Antibody Fv variants against a Bacteroidales BDI-0842-like domain-containing protein

The starting design is an antibody Fv modelled across the helices, strands and loops of a BDI-0842-like domain-containing protein from Bacteroidales. All structures and outcomes here come from computation, not from experiment.

Target: MKKILFLMTIIIAFSCGGGKTEVIGADKYIDTITGFSCEKAAVTDNGFLVIAIDADSDSGYDMLASQFLEEAKKEGVSGLKGVLIVDIKNAKFEQGAVVGKRIGKAYK

Starting design: VH: QVQLVQSGAEVKKPGSSVKVSCKASGYTFRRSSDHWVRQAPGQGLEWIGVIVPNNGRTAYNQKFKGRATITADKSTSTAYMELSSLRSEDTAVYYCARRERSSDDYGPITVVWGQGTLVTVSS VL: QIQLTQSPSSLSASVGDRVTITCSASSSLGYKYWYQQKPGKAPKAWIYRTTNLFSGVPSRFSGSGSGTDYTLTISSLQPEDFATYYCQQEGFNSVTFGGGTKVEIK

The two are predicted to dock like this:
């Protein structure tokens, strides 16, 4: 049976230094965590840091999302509405959006 | 395939510092991290910390925070681990290990270990 | 920081036996790996992300598990499989190794 996909609203989003003031510092942080703590990450147009991992489960990653959110704040990322966790095996990264099942969340 | 060559064995006195090097040769992928791990005689593996060579970010095992310093020199493809205030229980083989991904997306991982560096701390 | 309990600490088995090594974690978070180490040598990467064999690892090896418990299995033990096996789990900004399992051939 096909997994249910969670669609995210597409809004043009900007990364650190080059975009609008809504989310600042995310590109540097994404470079830091990619290849160590996650497989891929991006900021959506609506201000969420979406982090893809190679997940063992379809749910239960809210604590991980909270840890990423707190670390991002500590590393100088501002303007995030939250962090969402998706499984890299089921996610597609589009311009300004990520299509996939949300398996974890943490809100600002 | 990347190869990691570490500096030679060292004998140190308690209270001193040691700096072990790990030179990478061969290919380097964008998503890599250099880990330091030690193994005391007859014991298991113990993680010390990591550096992401691309941007210099580090993280440490809390046990070594304040004593361990991990750095990298991108121009020479060399990572370093310095351990200060040495004690006899720091006697171990110190390894560097590089974890790399062969592509930008989901795919196979490569993990390569250096040959190890014996550090002996004795009076 | 994740705690890992690896069992057994040692085992002896005959060539052809099925061998199972388990690792039990204090948290299900993070990537899970296995390493093989022979005496006097650096560890070798063996299994990544719970189930995936690294290149060159014989197909008699397999990994499985979900949540906090995961295993390495050798379906038919060979003389060259005599080694110490370590599980490893990445936590948030940390890495933990299991205590190791020494596999001896009878």
């Amino acid at each position: 049976m096909k997994k249910i996909l969670f669609l995210m609203t597409i809004i043009i989003a900007f990364s650190c230094g080059g975009g609008k003031t809504e989310v600042i510092g995310a590109d540097k942080y994404i470079d830091t965590i990619t290849g160590f703590s996650c497989e891929k990450a991006a900021v959506t147009d609506n201000g969420f840091l979406v982090i893809a991992i190679d997940a063992d489960s379809d749910s239960g990653y809210d604590m991980l999302a909270s840890q990423f959110l707190e670390e991002a704040k500590k590393e100088g990322v501002s303007g995030l509405k939250g962090v969402l966790i998706v499984d890299i095996k089921n996610a597609k990264f589009e311009q300004g959006a990520v299509v996939g099942k949300r398996i974890g969340k943490a809100y600002k | 395939q990347v190869q990691l060559v570490q500096s030679g064995a060292e004998v140190k006195k308690p209270g001193s510092s040691v700096k072990v090097s790990c030179k990478a040769s061969g290919y380097t992928f964008r998503r890599s991290s250099d880990h330091w791990v030690r193994q005391a005689p007859g014991q298991g593996l113990e993680w010390i910390g990591v550096i992401v060579p691309n941007n210099g970010r580090t993280a440490y095992n809390q046990k070594f925070k304040g004593r361990a310093t991990i750095t990298a020199d991108k121009s020479t493809s060399t990572a370093y681990m310095e351990l200060s205030s040495l004690r006899s229980e720091d006697t171990a083989v110190y390894y560097c290990a590089r974890r790399e991904r062969s592509s930008d997306d989901y795919g196979p991982i490569t993990v390569v270990w250096g040959q190890g560096t014996l550090v002996t701390v004795s009076s | 920081q994740i705690q890992l309990t690896q069992s057994p600490s040692s085992l002896s088995a005959s060539v052809g036996d099925r061998v199972t090594i388990t690792c039990s974690a204090s948290s299900s978070l993070g990537y899970k790996y296995w390493y093989q180490q022979k005496p006097g040598k650096a560890p070798k990467a063996w299994i990544y992300r719970t189930t995936n064999l690294f290149s060159g690892v014989p197909s008699r090896f397999s990994g499985s598990g979900s949540g906090t418990d995961y295993t390495l299995t050798i379906s038919s033990l060979q003389p060259e499989d005599f080694a110490t096996y370590y599980c490893q789990q990445e936590g948030f900004n940390s890495v933990t190794f299991g205590g190791g399992t020494k596999v001896e051939i009878k």

Numbering is sequential along each chain. Binder residues carry VH or VL, and residues without a prefix are the target's.

VH H35, VH V50 and VH R99 gather around F36, in a target loop. VH Y106 lies against D54, I88 and K89, and VL F92 rests on the helix bearing Q67, F68 and E71. Several basic side chains, including VH R101 and VL R49, meet the acidic patch of E39, D54 and D56. Each step starts from the best design so far and is compared with it.

Step 1 is VH R99->M, in CDR-H3, where the arginine lies on F36 and hydrogen-bonds to the backbone of G35 and F36. Predicted affinity falls. The variant cannot be placed reliably on the target, so its contacts offer no explanation.

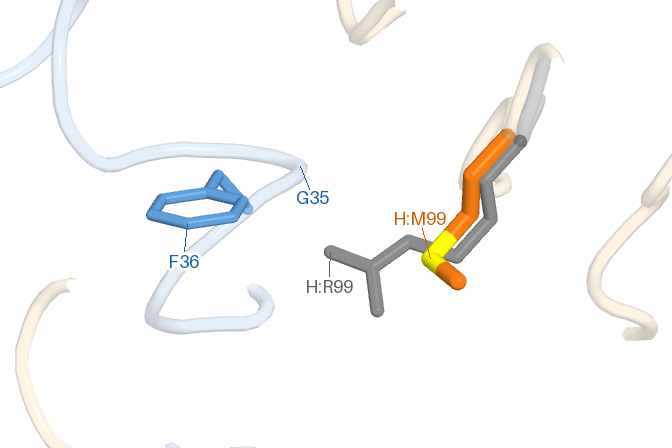
VH R99->M near G35 and F36, overlaid on the earlier pose, with the old side chain gray, the new one orange and target residues blue. Only one of the repeated predictions is pictured each time, with dashes for its possible hydrogen bonds; a bond that most other predictions lack is treated as absent in the text.

Step 2, VH R57->A, changes a CDR-H2 residue that rests on T32 and forms a salt bridge with E71. This is a poorer predicted binder. Its pose is uncertain, but alanine may be too short to reach either helix.

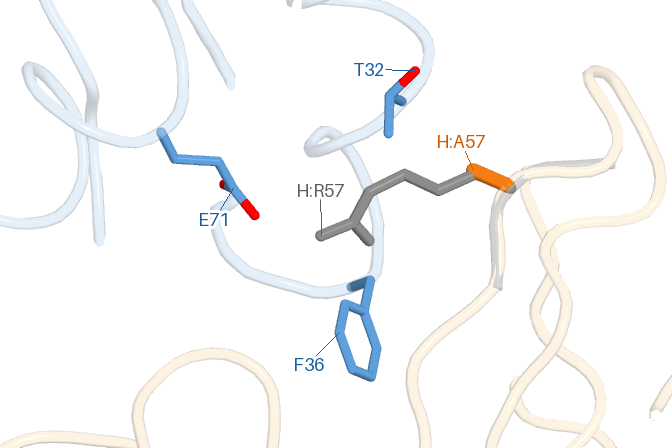
VH R57->A, overlaid on the earlier pose, with T32, F36 and E71.

Step 3 pairs VH R57->F, at that same site, with VL T50->R, where the CDR-L2 threonine grazes D56. Predicted affinity rises, and both mutations are kept. The phenylalanine covers T32 and E75, the arginine forms a salt bridge with D56, and the backbone of VL G67 also bonds to D56. Ring packing and charge pairing are both plausible causes, and this step cannot separate them.

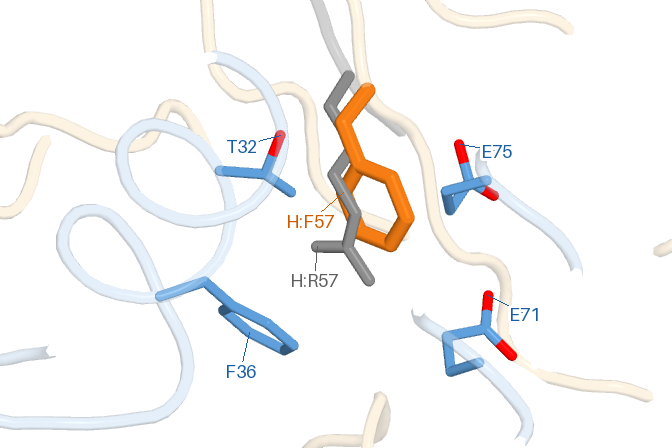
VH R57->F with T32, F36, E71 and E75.

Step 4 makes VL S28->N in CDR-L1, where serine only brushes D56. The result is a better predicted binder and is carried forward. Asparagine reaches Y61, which may explain the gain, though contacts also shift elsewhere: VH R31 pairs with D31, and VH D105 leaves K40.

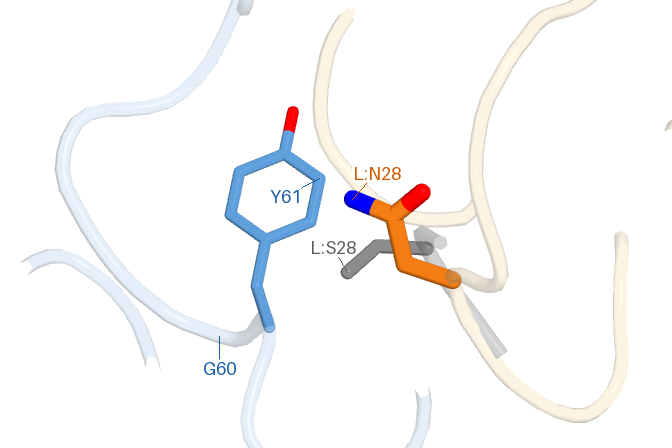
VL S28->N near G60 and Y61, with the old binder overlaid on the new pose.

Step 5 combines VH R31->H and VH S33->M in CDR-H1. The arginine bonds to D31 and touches T34, while the serine sits against F36. Predicted affinity drops. Histidine scarcely reaches D31, methionine stays on F36, and VL contacts with Y61, F68 and E71 are lost. Either the missing charge or the added bulk could be responsible.

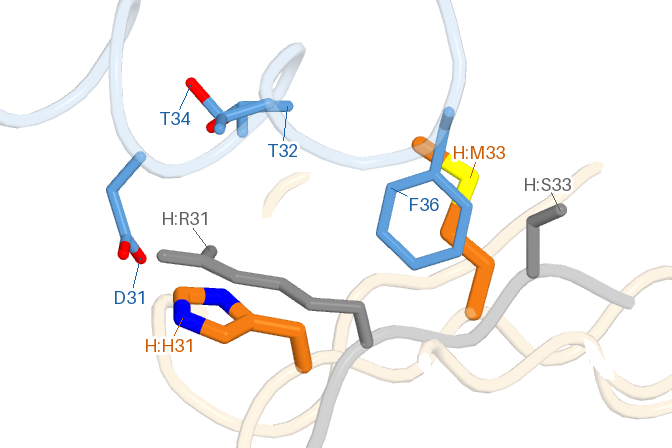
VH R31->H and VH S33->M with D31, T32, T34 and F36.

Step 6, VL L29->V, shortens a side chain lying on M63 and L64. Predicted affinity rises, and this becomes the best design so far. Valine keeps only L64, but VH R101 now bonds to the backbone of F36 and C38, and VH R31 trades its D31 salt bridge for the backbone of E39. The smaller residue may let the Fv settle more snugly on that stretch.

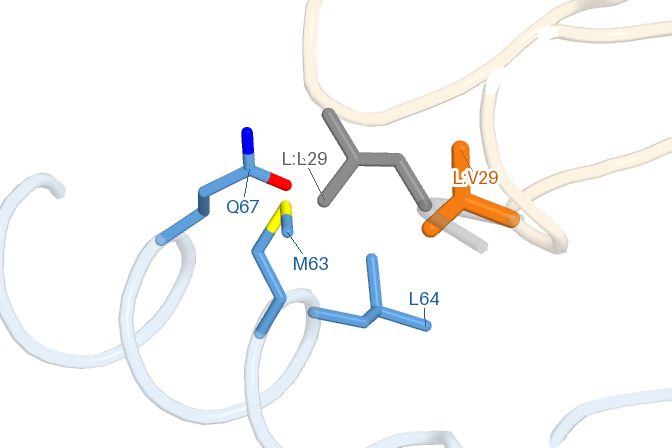
VL L29->V with M63, L64 and Q67.

Step 7 is VH Y106->G. This CDR-H3 tyrosine lies across E39, D54, I88 and K89 and hydrogen-bonds to D54. The variant is a far poorer predicted binder. Glycine makes no lasting contact, and the backbone bonds gained in step 6 disappear, suggesting that the ring also steadies the surrounding interface.

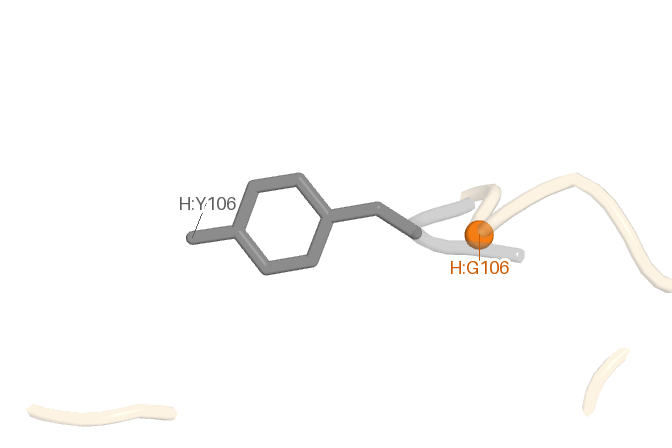
VH Y106->G, with the old binder overlaid on the new pose and no target residue near enough to draw.

Step 8 tries VH Y106->H at the same site. Predicted affinity falls sharply. Histidine touches only I88, its smaller ring apparently unable to span the site and bond to D54.

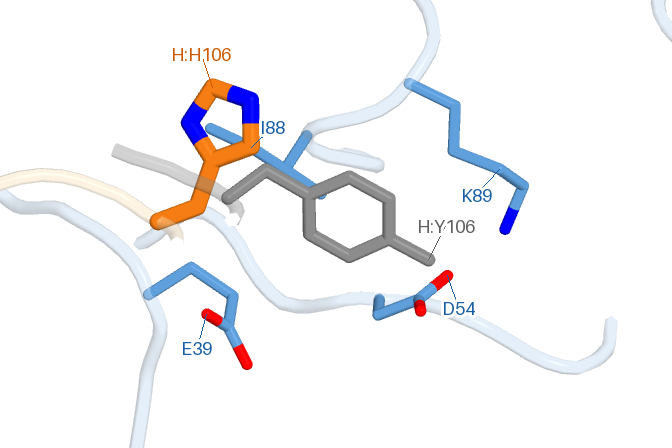
VH Y106->H with E39, D54, I88 and K89.

Step 9, VL E90->M, replaces a CDR-L3 glutamate that sits against F36. It gives a poorer predicted binder. Methionine still meets F36, but VH R101 loses its bonds to the backbone of F36 and C38. The glutamate may help organize the polar groups around this loop.

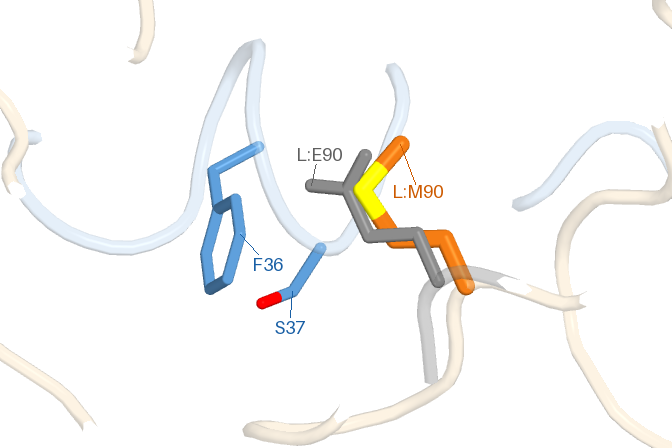
VL E90->M with F36 and S37.

Step 10 changes two residues that touch F36, through VH H35->F and VL E90->F. Predicted affinity falls a long way. VL F90 stays on F36, whereas VH F35 has no stable contact, and VH R101 loses its bond to the F36 backbone. Two phenyl rings may crowd the site.

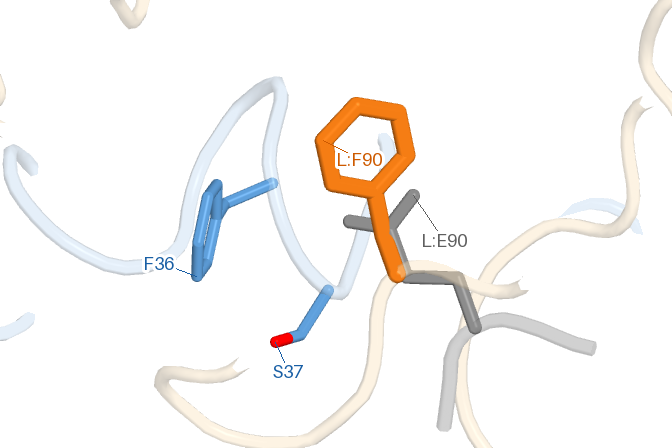
VL E90->F with F36 and S37.

Step 11 is VH R99->L, where the arginine now touches F36 and bonds to its backbone. This is a better predicted binder, and the mutation is kept. Leucine only skims G35 and F36, while VH R30 gains a salt bridge with D31. Since methionine fared worse in step 1, removing the charge is unlikely to be the whole reason. Leucine's branched shape or the intervening mutations may matter.

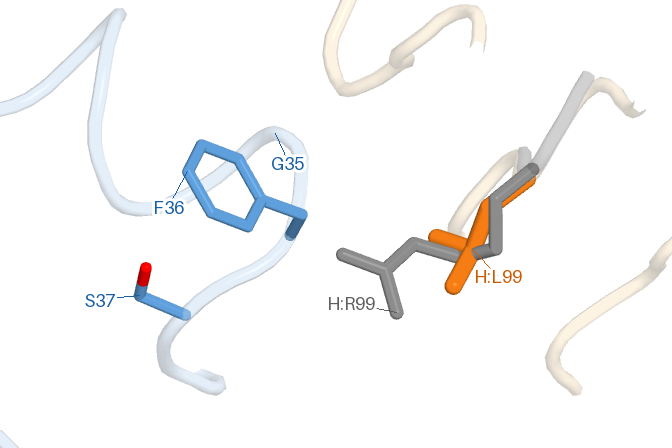
VH R99->L with G35, F36 and S37.

Step 12 joins VL R50->H, at the salt bridge with D56, to VL N93->Y, at a hydrogen bond with E71. Predicted affinity drops steeply. Both new rings touch the same acids, but without those polar bonds, and either loss could account for the result.

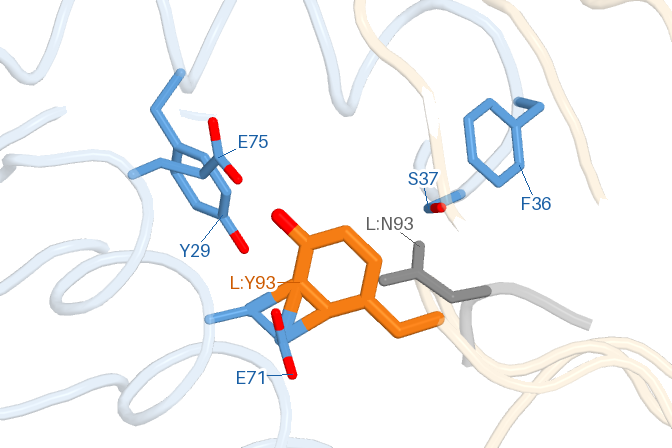
VL N93->Y with Y29, F36, S37, E71 and E75.

Step 13 makes VH N54->R in CDR-H2, where asparagine hardly reaches D31. The variant is a much poorer predicted binder. Arginine forms a salt bridge with D31, and VH S33 loses a bond to the G35 backbone. These contacts do not explain so large a fall.

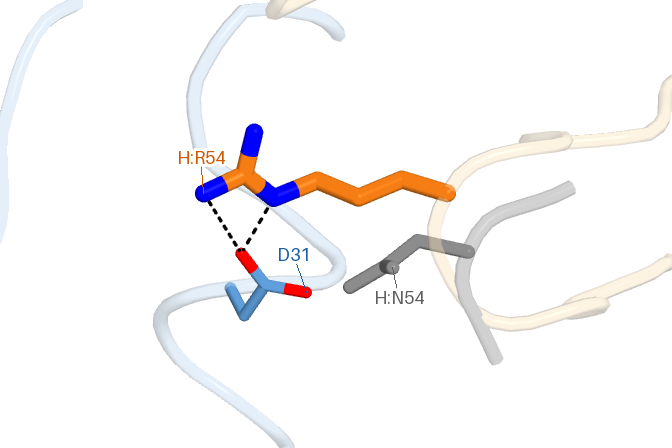
VH N54->R with D31.

Step 14, VH Y106->R, returns to the tyrosine spanning E39, D54, I88 and K89. There is a large fall in predicted affinity. Arginine keeps I88 and K89 but engages neither acid despite its charge, so the site seems to depend on tyrosine's shape and hydroxyl.

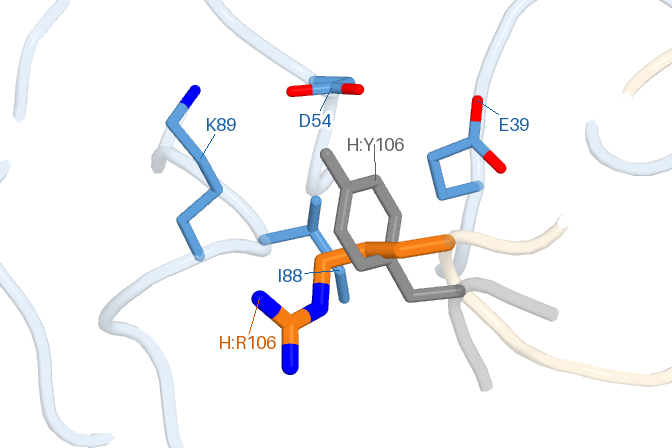
VH Y106->R with E39, D54, I88 and K89.

Step 15 combines VL R49->K and VL N93->T. The arginine pairs with E39 and lies on D54, and the asparagine bonds to E71. Predicted affinity falls. Lysine pairs with D54 in place of E39, and threonine touches E71 without a hydrogen bond. Both mutations are conservative, which suggests that reach and geometry matter at one site or both.

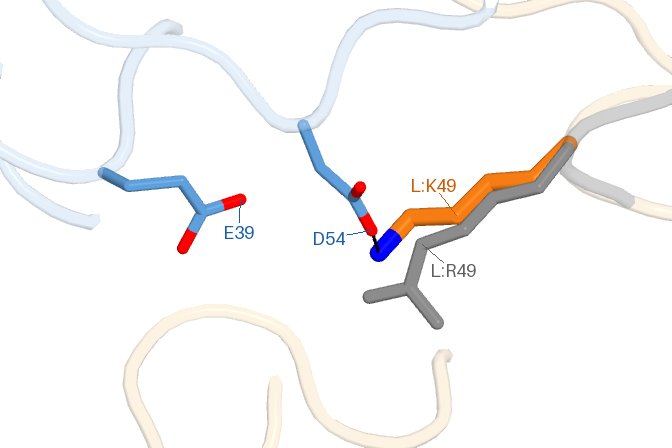
VL R49->K near E39 and D54, with the old binder overlaid on the new pose.

Step 16 brings together VL R50->N, at the D56 salt bridge, and VL F92->K, where the ring covers Q67, F68 and E71. The outcome is a far poorer predicted binder, with no dependable pose. Losing either the charge pair or the aromatic cover on the helix is a plausible cause.

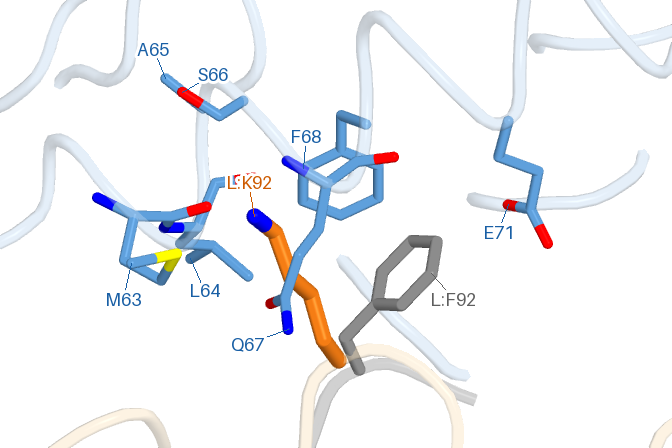
VL F92->K, overlaid on the earlier pose, with M63 through F68 and E71.

Step 17 makes VH D105->Y, where aspartate again pairs with K40, and VL V95->A, at a position with no regular target contact. Predicted affinity falls heavily. The new tyrosine lies on E39, D54, I88 and K89, VH Y106 loses E39, and the alanine stays clear of the target. The two tyrosines may compete for one site, though an indirect effect of the alanine cannot be excluded.

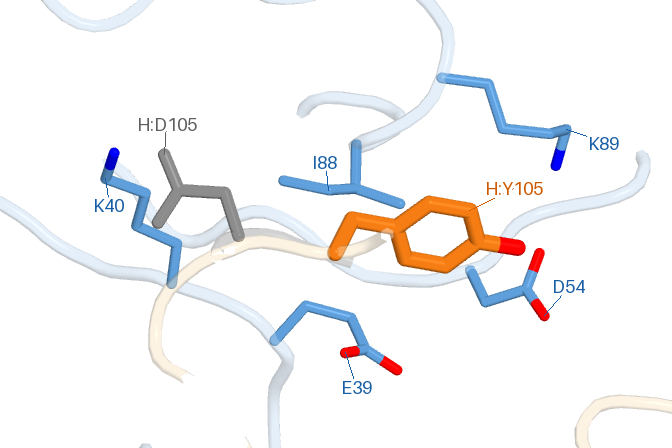
VH D105->Y with E39, K40, D54, I88 and K89.

The best design overall is that of step 11, carrying VH R57->F, VH R99->L, VL S28->N, VL L29->V and VL T50->R. It is a far better predicted binder than the start, and its interface is modelled with confidence.

Final design: VH: QVQLVQSGAEVKKPGSSVKVSCKASGYTFRRSSDHWVRQAPGQGLEWIGVIVPNNGFTAYNQKFKGRATITADKSTSTAYMELSSLRSEDTAVYYCARLERSSDDYGPITVVWGQGTLVTVSS VL: QIQLTQSPSSLSASVGDRVTITCSASSNVGYKYWYQQKPGKAPKAWIYRRTNLFSGVPSRFSGSGSGTDYTLTISSLQPEDFATYYCQQEGFNSVTFGGGTKVEIK

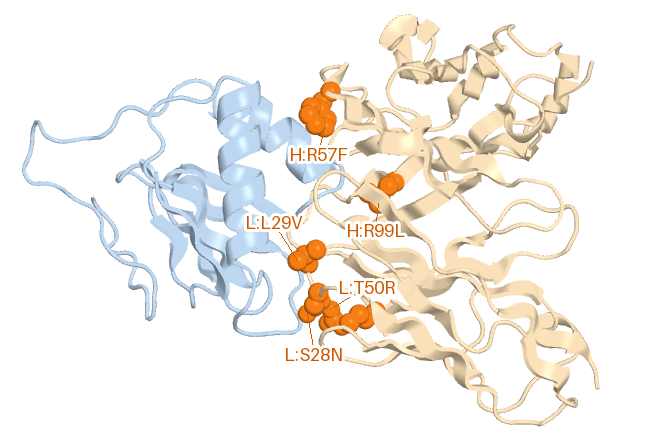
The final complex, with the target pale blue, the binder pale orange and side chains that differ from the start as orange spheres.

Against this target, the predictions most clearly favor tyrosine at VH 106, spanning E39, D54, I88 and K89. Around it they favor arginines at VH 101 and VL 49 for E39 and at VL 50 for D56, with aspartate at VH 105 for K40. On the helices, the preferred design has phenylalanines at VH 57 and VL 92 and an asparagine at VL 93 bonding to E71. Apart from the tyrosine, these choices rest on paired mutations or on contacts alone. Single mutations support asparagine at VL 28 beside Y61, a compact valine at VL 29 and leucine at VH 99.

The predictions disfavor adding bulk around F36, cutting VH 57 down to alanine, placing arginine at VH 54 and exchanging polar bonds to the target's acids for mere contact. Hydrogen bonds to the backbone from G35 to E39 appear worth preserving, since many poorer predicted binders lose some of them, even when they gain a salt bridge.